Student: Which residue stands out at this site on the target, a reverse transcriptase zinc-binding domain-containing protein from Haplochromini?

Tutor: An arginine in the middle of a helical face, with a tyrosine, isoleucines and leucines nearby. No binder here has been made or tested, so structures and outcomes alike are predictions.

Student: The target sequence is MAKYRLMADYLCWKCKIEAGTFLHCFWECSLIAPFWKKVVTLLKGWSGLEVPLTPELCLLGDRSHIPRIHNNIFTVVMVGLVTASRIILRHWKTTVHPELKDWIRAMYILILIQV

The starting antibody Fv is VH: EVQLVESGAEVKKPGASVKVSCKASGYTYTYSLMHWVRQAPGQRLEWMGWIKLNSGNSKYSQKFQDRVTITRDTSASTAYMELSSLRSEDTAIYYCARFSLKVTRTDDGETFEITFYWGQGTLVTVSS VL: QSALTQPASVSGSPGQSITISCTGTSSGLEYDFLISWFQQHPGKAPKLMLYDVSKRPSGVSSRFSGSKSGNTASLTISGLQAEDEADYYCSSEKEFFELVFGGGTKLTVL

Backbone model:
Amino acid sequence: MAKYRLMADYLCWKCKIEAGTFLHCFWECSLIAPFWKKVVTLLKGWSGLEVPLTPELCLLGDRSHIPRIHNNIFTVVMVGLVTASRIILRHWKTTVHPELKDWIRAMYILILIQV
Amino acid sequence: EVQLVESGAEVKKPGASVKVSCKASGYTYTYSLMHWVRQAPGQRLEWMGWIKLNSGNSKYSQKFQDRVTITRDTSASTAYMELSSLRSEDTAIYYCARFSLKVTRTDDGETFEITFYWGQGTLVTVSS
Amino acid sequence: QSALTQPASVSGSPGQSITISCTGTSSGLEYDFLISWFQQHPGKAPKLMLYDVSKRPSGVSSRFSGSKSGNTASLTISGLQAEDEADYYCSSEKEFFELVFGGGTKLTVL
């Protein structure tokens, strides 16, 4: 346990500048925040819903800020946010940062399975 | 490796219909769609629609939706494209093309590979 | 009415590098990362050379590479060879797997 904390446990694996807290590594990091912005932008366009760019929604699933007008469309938004989180987690302890193309392909794979 | 074999060339008169077949052979278990794409002489590739062989679900290009029917025979691993009310401008090579996605597990997670294999093409000539 | 614009032709000498562009109209490619490139020799079916902007399928030479900047995708062929003379098409995979093709670029090797 203590040994791997000495291997740069103070710094984010991606930016190497800020402390590697959960909130930083999953949200605030300059290599992560643009990914979330792009994901949310596409989800807004695809769904027509107001999708807040907040950690409460995107990381924690706090849906109190999203209108629940259409069940199927709402599900696509939530699947999109979960998919984005899974992509970040896949590369969490690496220098590799998430790219929008990987998220888009993952969403298209999910659609391909359904049709 | 998937191989796609299309039916032979056809000569049709205006107003007739043509039905082109595309038989898939070779293995891969993947998530896939069969596209139909045509190419008139000296012109670009033009998407007509797709079908998912397993479900039979399909989608058509808006340009062709009133004249094209895409079907399949799951037991024969064969897709069909039928174009009705033929005109001289429908003279083209008609391709089937299979889009496939293969997911591969690695030590670091899952990766995917895309394949996009084309049939040899079927020349359809529409002339009086 | 998304369209993809390619130059009608490009040329190069053996051993050189060439680049073929593919530009969306009305910013159509800005958020399109499902971009493929196909090579078509005369009288032959197209062959997939690149997908998802820059990924090469198995069996495609590493001389073929791809990139995207904003609304423009690019195919680069290094170490140009006579067999590279062909037509090249970009395509974009839209929602529900609809395909949009560029007009094609004829590559001549001089």

How do they meet?

Tutor: Numbering runs sequentially along each chain, and residues without a heavy or light label are the target's. The arginine is R105, which forms salt bridges with light D52 and light E93. Light L34 and light F97 lie against Y108, while heavy-chain side chains cover I109, L112 and I113.

Student: What does heavy L101F do?

Tutor: Its predicted effect is positive. The leucine in CDR-H3 touches only I109, whereas phenylalanine also reaches L112 and I113, probably because a broad ring covers more of this hydrophobic patch. Heavy F99 gains contact with L112, heavy F112 with A106, and light D52 makes a backbone hydrogen bond to K101. This becomes the baseline, the design that subsequent mutations build on.

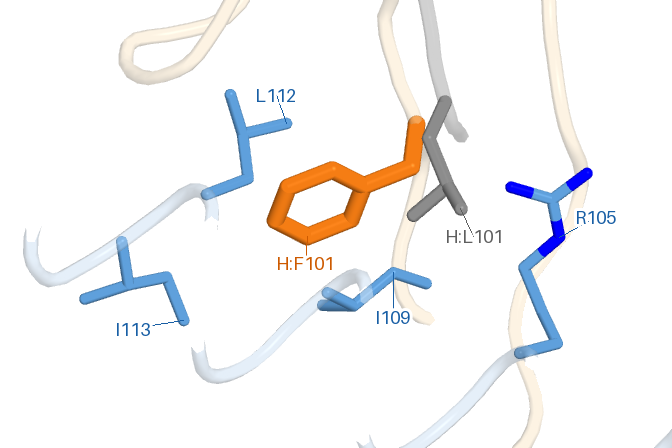
Heavy L101F near R105, I109, L112 and I113, with the old side chain gray, the new one orange and target residues blue. Throughout, dashed lines are the polar contacts of just the one model drawn; some don't hold up in repeat predictions, and the text doesn't count them.

Student: And heavy K52Y with light K94I?

Tutor: The predicted effect is strongly negative, and the baseline stays. Heavy K52 in CDR-H2 rests against L112 and V115 and hydrogen-bonds to their backbone; light K94 in CDR-L3 only grazes Y108. The variant has no reliable placement on the target. A rigid tyrosine may be unable to reproduce lysine's bonds, but either mutation could be responsible.

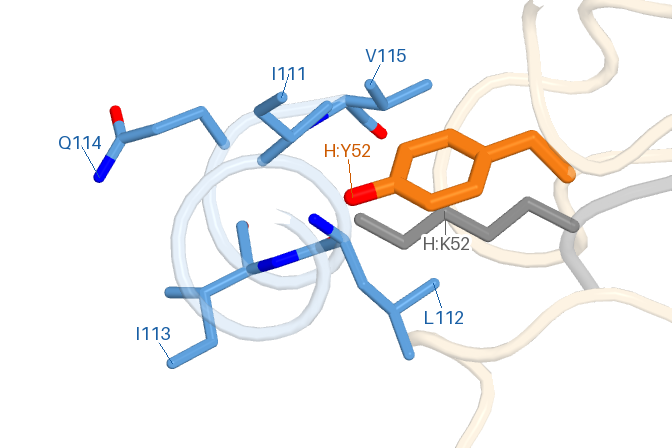
Heavy K52Y on the baseline's pose, with target residues I111 to V115.

Student: What about light E95P?

Tutor: The predicted effect is neutral, so it is not adopted. The glutamate in CDR-L3 makes a backbone hydrogen bond to Y108, while proline merely brushes W46 and Y108. Neighboring light F96 gains packing against W46, Y108 and I111, which may offset the lost bond.

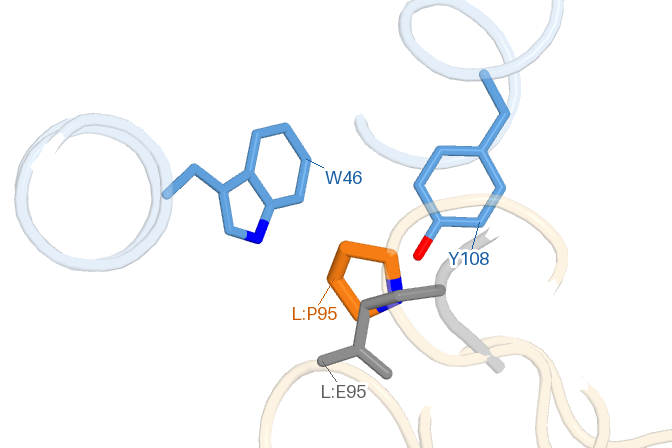
Light E95P with W46 and Y108.

Student: Suppose we combine heavy F112W and light E93M.

Tutor: That has a large negative predicted effect and is dropped. In the baseline, heavy F112 in CDR-H3 covers A106 and I109, and light E93 in CDR-L3 pairs with R105 while touching Y108. No dependable pose emerges for the variant. Methionine cannot form the salt bridge and tryptophan may be too bulky, though their shares are unknown.

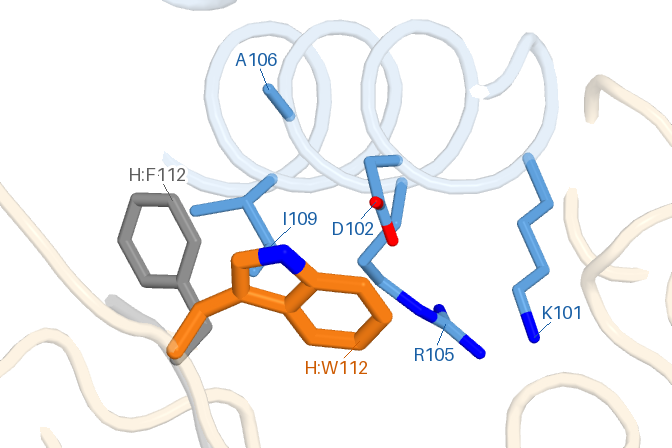
Heavy F112W on the baseline's pose, with K101, D102, R105, A106 and I109.

Student: How does light E93K fare alone?

Tutor: Its predicted effect is sharply negative, leaving the baseline unchanged. A positive charge replaces the acid that pairs with R105, and the complex can no longer be modelled with confidence. Since this is the only mutation, it points to light E93 itself, most likely through the loss of its salt bridge.

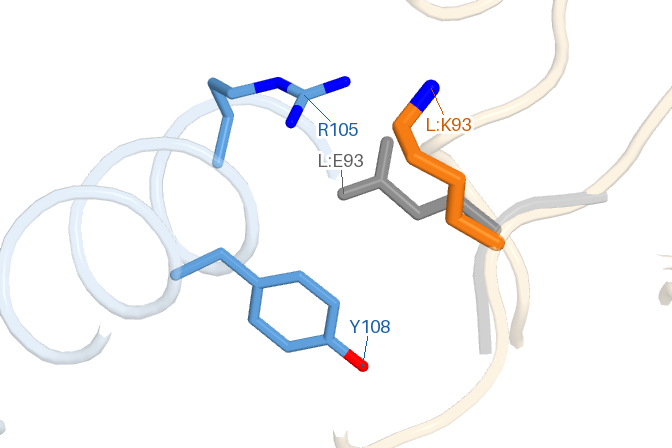
Light E93K on the baseline's pose, with R105 and Y108.

Student: Now take heavy D108V and G109Q with light F33A and E98T.

Tutor: Together they have a positive predicted effect and become the baseline. In CDR-H3, heavy D108 touches R90, while the valine lies against L89 instead. Heavy Q109 reaches R90, where glycine has no lasting contact. Light F33 in CDR-L1 gives up its packing on L100 and I104, and light position 98 stays off the target either way.

Elsewhere, light Y31 gains K38, light F96 gains I111 and L112, and heavy Y31 loses L112. No single mutation can take the credit, but the light F33 ring is evidently dispensable in this combination.

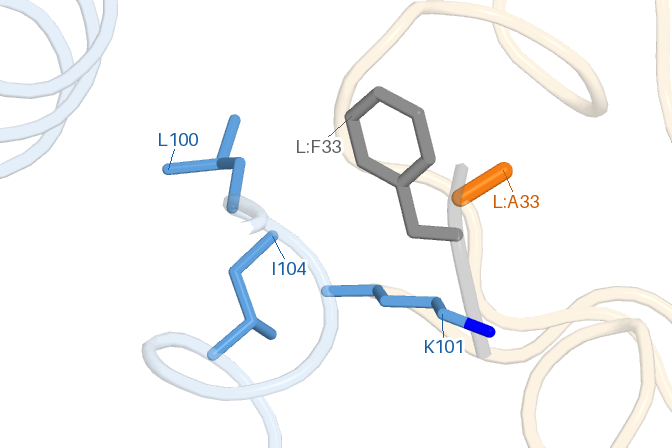
Light F33A with L100, K101 and I104.

Student: What happens with heavy V108D and E110D plus light E93D and K94G?

Tutor: The predicted effect is negative, so the baseline holds. Heavy position 108 loses L89. Heavy E110 in CDR-H3 has a salt bridge to R86 and a backbone hydrogen bond to R90, and aspartate keeps neither. Light D93 still touches Y108 but no longer pairs with R105.

Light G94 gains a backbone hydrogen bond to Y108, yet light E95 loses its own, light S54 loses its bond to K101, and light F96 leaves L112. Aspartate is one carbon shorter than glutamate, so reach may matter as well as charge, although the four mutations are not separated.

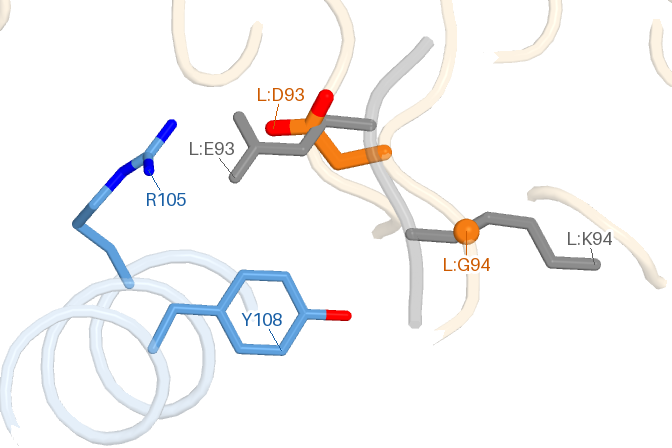
Light E93D and K94G with R105 and Y108.

Student: And light F96A with light F97L?

Tutor: This pair is set aside, with a heavily negative predicted effect. Both CDR-L3 rings pack against Y108 and L112, and light F96 also touches I111 and makes a backbone hydrogen bond to Y108. The variant finds no credible pose. The smaller side chains plausibly leave too much hydrophobic surface uncovered.

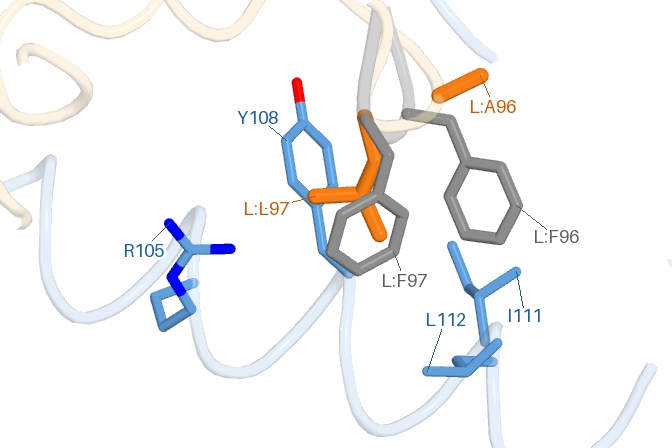
Light F96A and F97L on the baseline's pose, with R105, Y108, I111 and L112.

Student: What does light K55H give?

Tutor: A large negative predicted effect, so the lysine stays. From CDR-L2 it forms a salt bridge with D102, and with histidine the binder's position becomes uncertain. Histidine is shorter and mostly uncharged at neutral pH, so it probably cannot sustain that pairing.

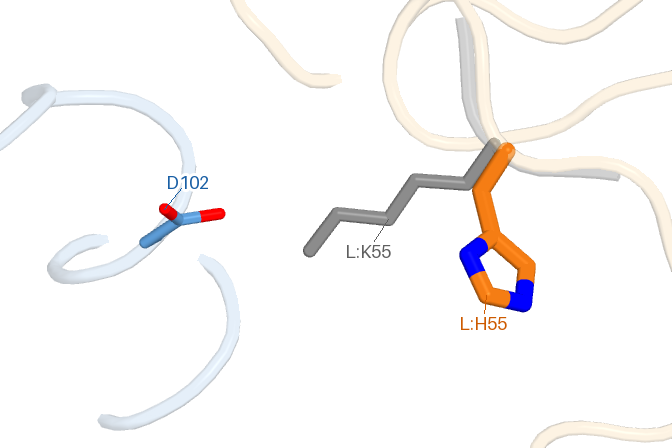
Light K55H on the baseline's pose, with D102.

Student: How about light D52T and light S54G?

Tutor: Their predicted effect is strongly negative, and neither is kept. In the same CDR-L2 loop, light D52 pairs with R105 and makes a backbone hydrogen bond to K101, while light S54 also hydrogen-bonds to K101. The variant yields no trustworthy complex. Threonine lacks the charge and glycine the hydroxyl, and either loss could matter.

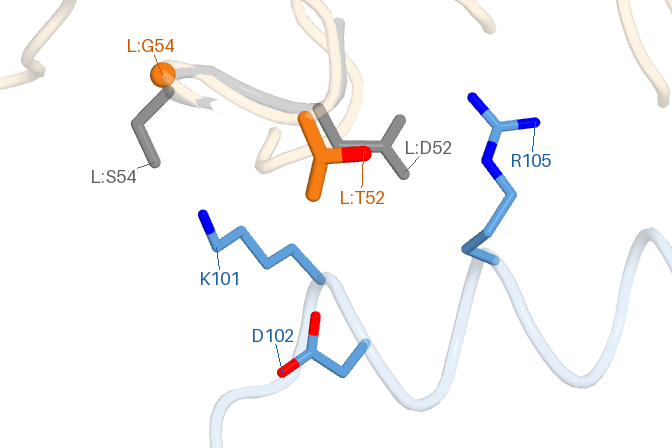
Light D52T and S54G on the baseline's pose, with K101, D102 and R105.

Student: What of heavy L33V with heavy F116Y?

Tutor: Here the predicted effect is positive, and both enter the baseline. Heavy position 33 in CDR-H1 packs against L112 as either leucine or valine, and heavy position 116 in CDR-H3 has no lasting target contact before or after. Heavy F99 gains I109 while heavy F101 loses L112. These small shifts do not clearly explain the gain.

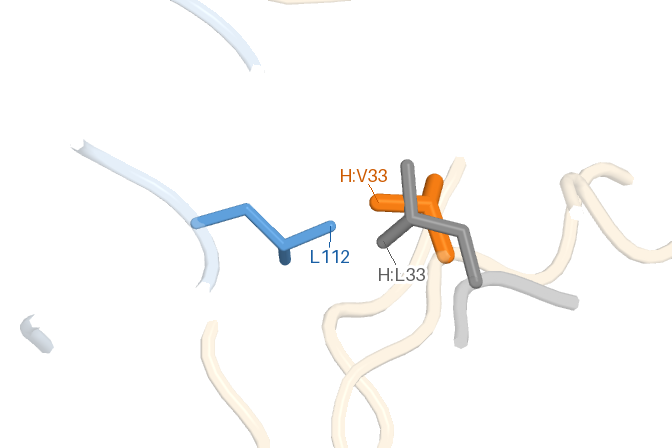
Heavy L33V with L112.

Student: And heavy S32F together with light F96Y?

Tutor: The predicted effect is negative by a wide margin, so the baseline stands. Heavy S32 in CDR-H1 only skims L112, while light F96 lies against Y108 and I111. The variant cannot be placed reliably. A ring in place of serine might crowd the interface, or tyrosine's hydroxyl might sit poorly in hydrophobic surroundings.

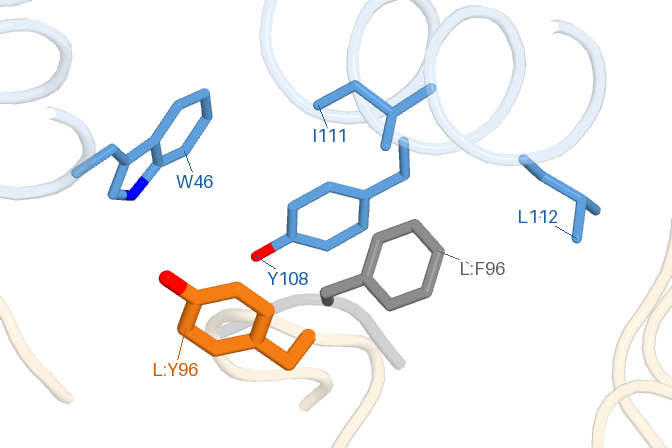
Light F96Y on the baseline's pose, with W46, Y108, I111 and L112.

Student: What follows from light L34E and light V53A?

Tutor: A strongly negative predicted effect, and the pair is discarded. Light L34 in CDR-L1 nestles among K101, I104, R105 and Y108, and light V53 in CDR-L2 touches K101. No convincing pose remains. An acid might seem suited to the two basic residues, but burying it beside I104 and Y108 is probably costly. The smaller alanine may contribute too.

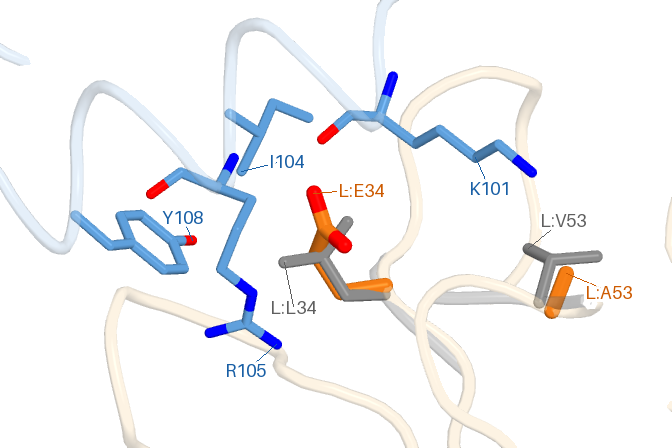
Light L34E and V53A on the baseline's pose, with K101, I104, R105 and Y108.

Student: Consider heavy E110Q with light F96N.

Tutor: The baseline is retained, as the predicted effect is severely negative. Glutamine removes the charge that pairs with R86, and asparagine puts a small polar group where a ring covers Y108 and I111. The variant's placement is unresolved. All three replacements of light F96 fare badly, which suggests phenylalanine suits that spot, but each comes with a second mutation.

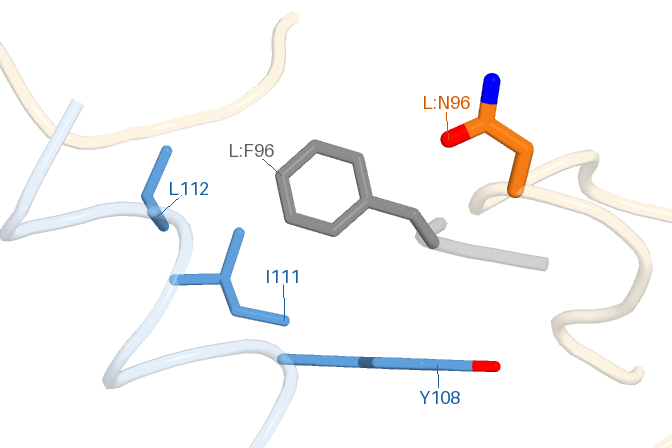
Light F96N on the baseline's pose, with Y108, I111 and L112.

Student: And light L34D with light S54W?

Tutor: Their predicted effect is large and negative, so they are left out. Aspartate puts a charge into the leucine's snug setting, and tryptophan replaces the small serine bonded to K101. No pose is well supported. Both acids at light position 34 fit a preference for hydrophobic packing, though neither appears alone.

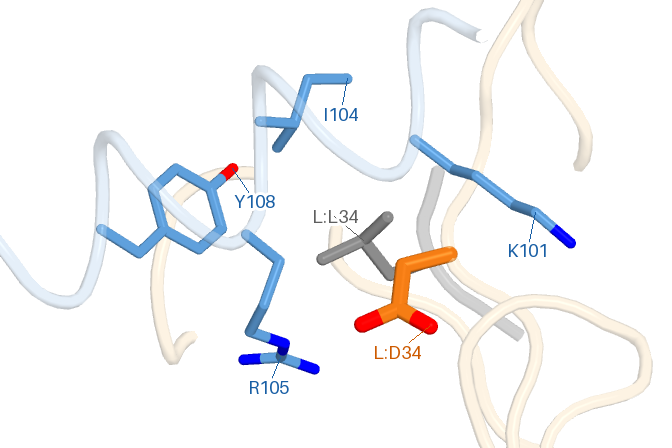
Light L34D on the baseline's pose, with K101, I104, R105 and Y108.

Student: Which design is best overall?

Tutor: The one carrying heavy L33V, L101F, D108V, G109Q and F116Y with light F33A and E98T. Its predicted effect relative to the start is strongly positive, although the modelled interface is only moderately certain.

Its sequence is VH: EVQLVESGAEVKKPGASVKVSCKASGYTYTYSVMHWVRQAPGQRLEWMGWIKLNSGNSKYSQKFQDRVTITRDTSASTAYMELSSLRSEDTAIYYCARFSFKVTRTDVQETFEITYYWGQGTLVTVSS VL: QSALTQPASVSGSPGQSITISCTGTSSGLEYDALISWFQQHPGKAPKLMLYDVSKRPSGVSSRFSGSKSGNTASLTISGLQAEDEADYYCSSEKEFFTLVFGGGTKLTVL

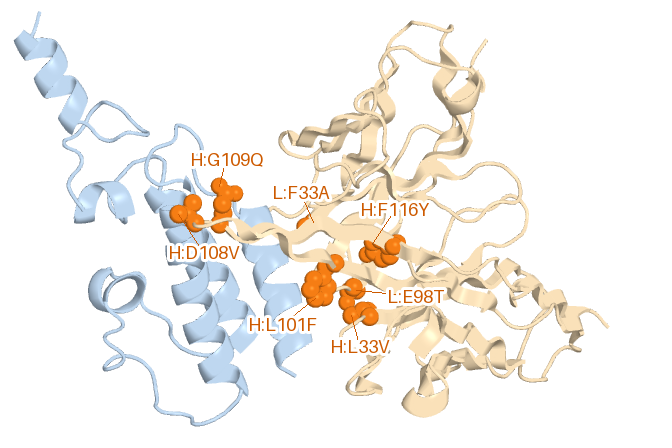
The final complex, with the target pale blue, the binder pale orange and side chains that differ from the start as orange spheres.

Student: So what does this target want from a binder?

Tutor: The predictions favor hydrophobic cover along the helix, supported by charge pairs. Phenylalanine at heavy 101 suits I109 and I113, with heavy F99 and F112 alongside and heavy V33 on L112. Light F96 and F97 cover Y108, I111 and L112, and light L34 fits between I104 and Y108. Light E93 and D52 meet R105, light K55 meets D102, heavy E110 meets R86, and light S54 bonds to K101.

The clearest single-mutation evidence favors the ring at heavy 101, the acid at light 93 and the lysine at light 55. Combined mutations argue more tentatively against shortening or neutralizing the paired acids, putting a charge at light 34, replacing the CDR-L3 rings, or adding bulk at heavy 32, 52 and 112 or light 54.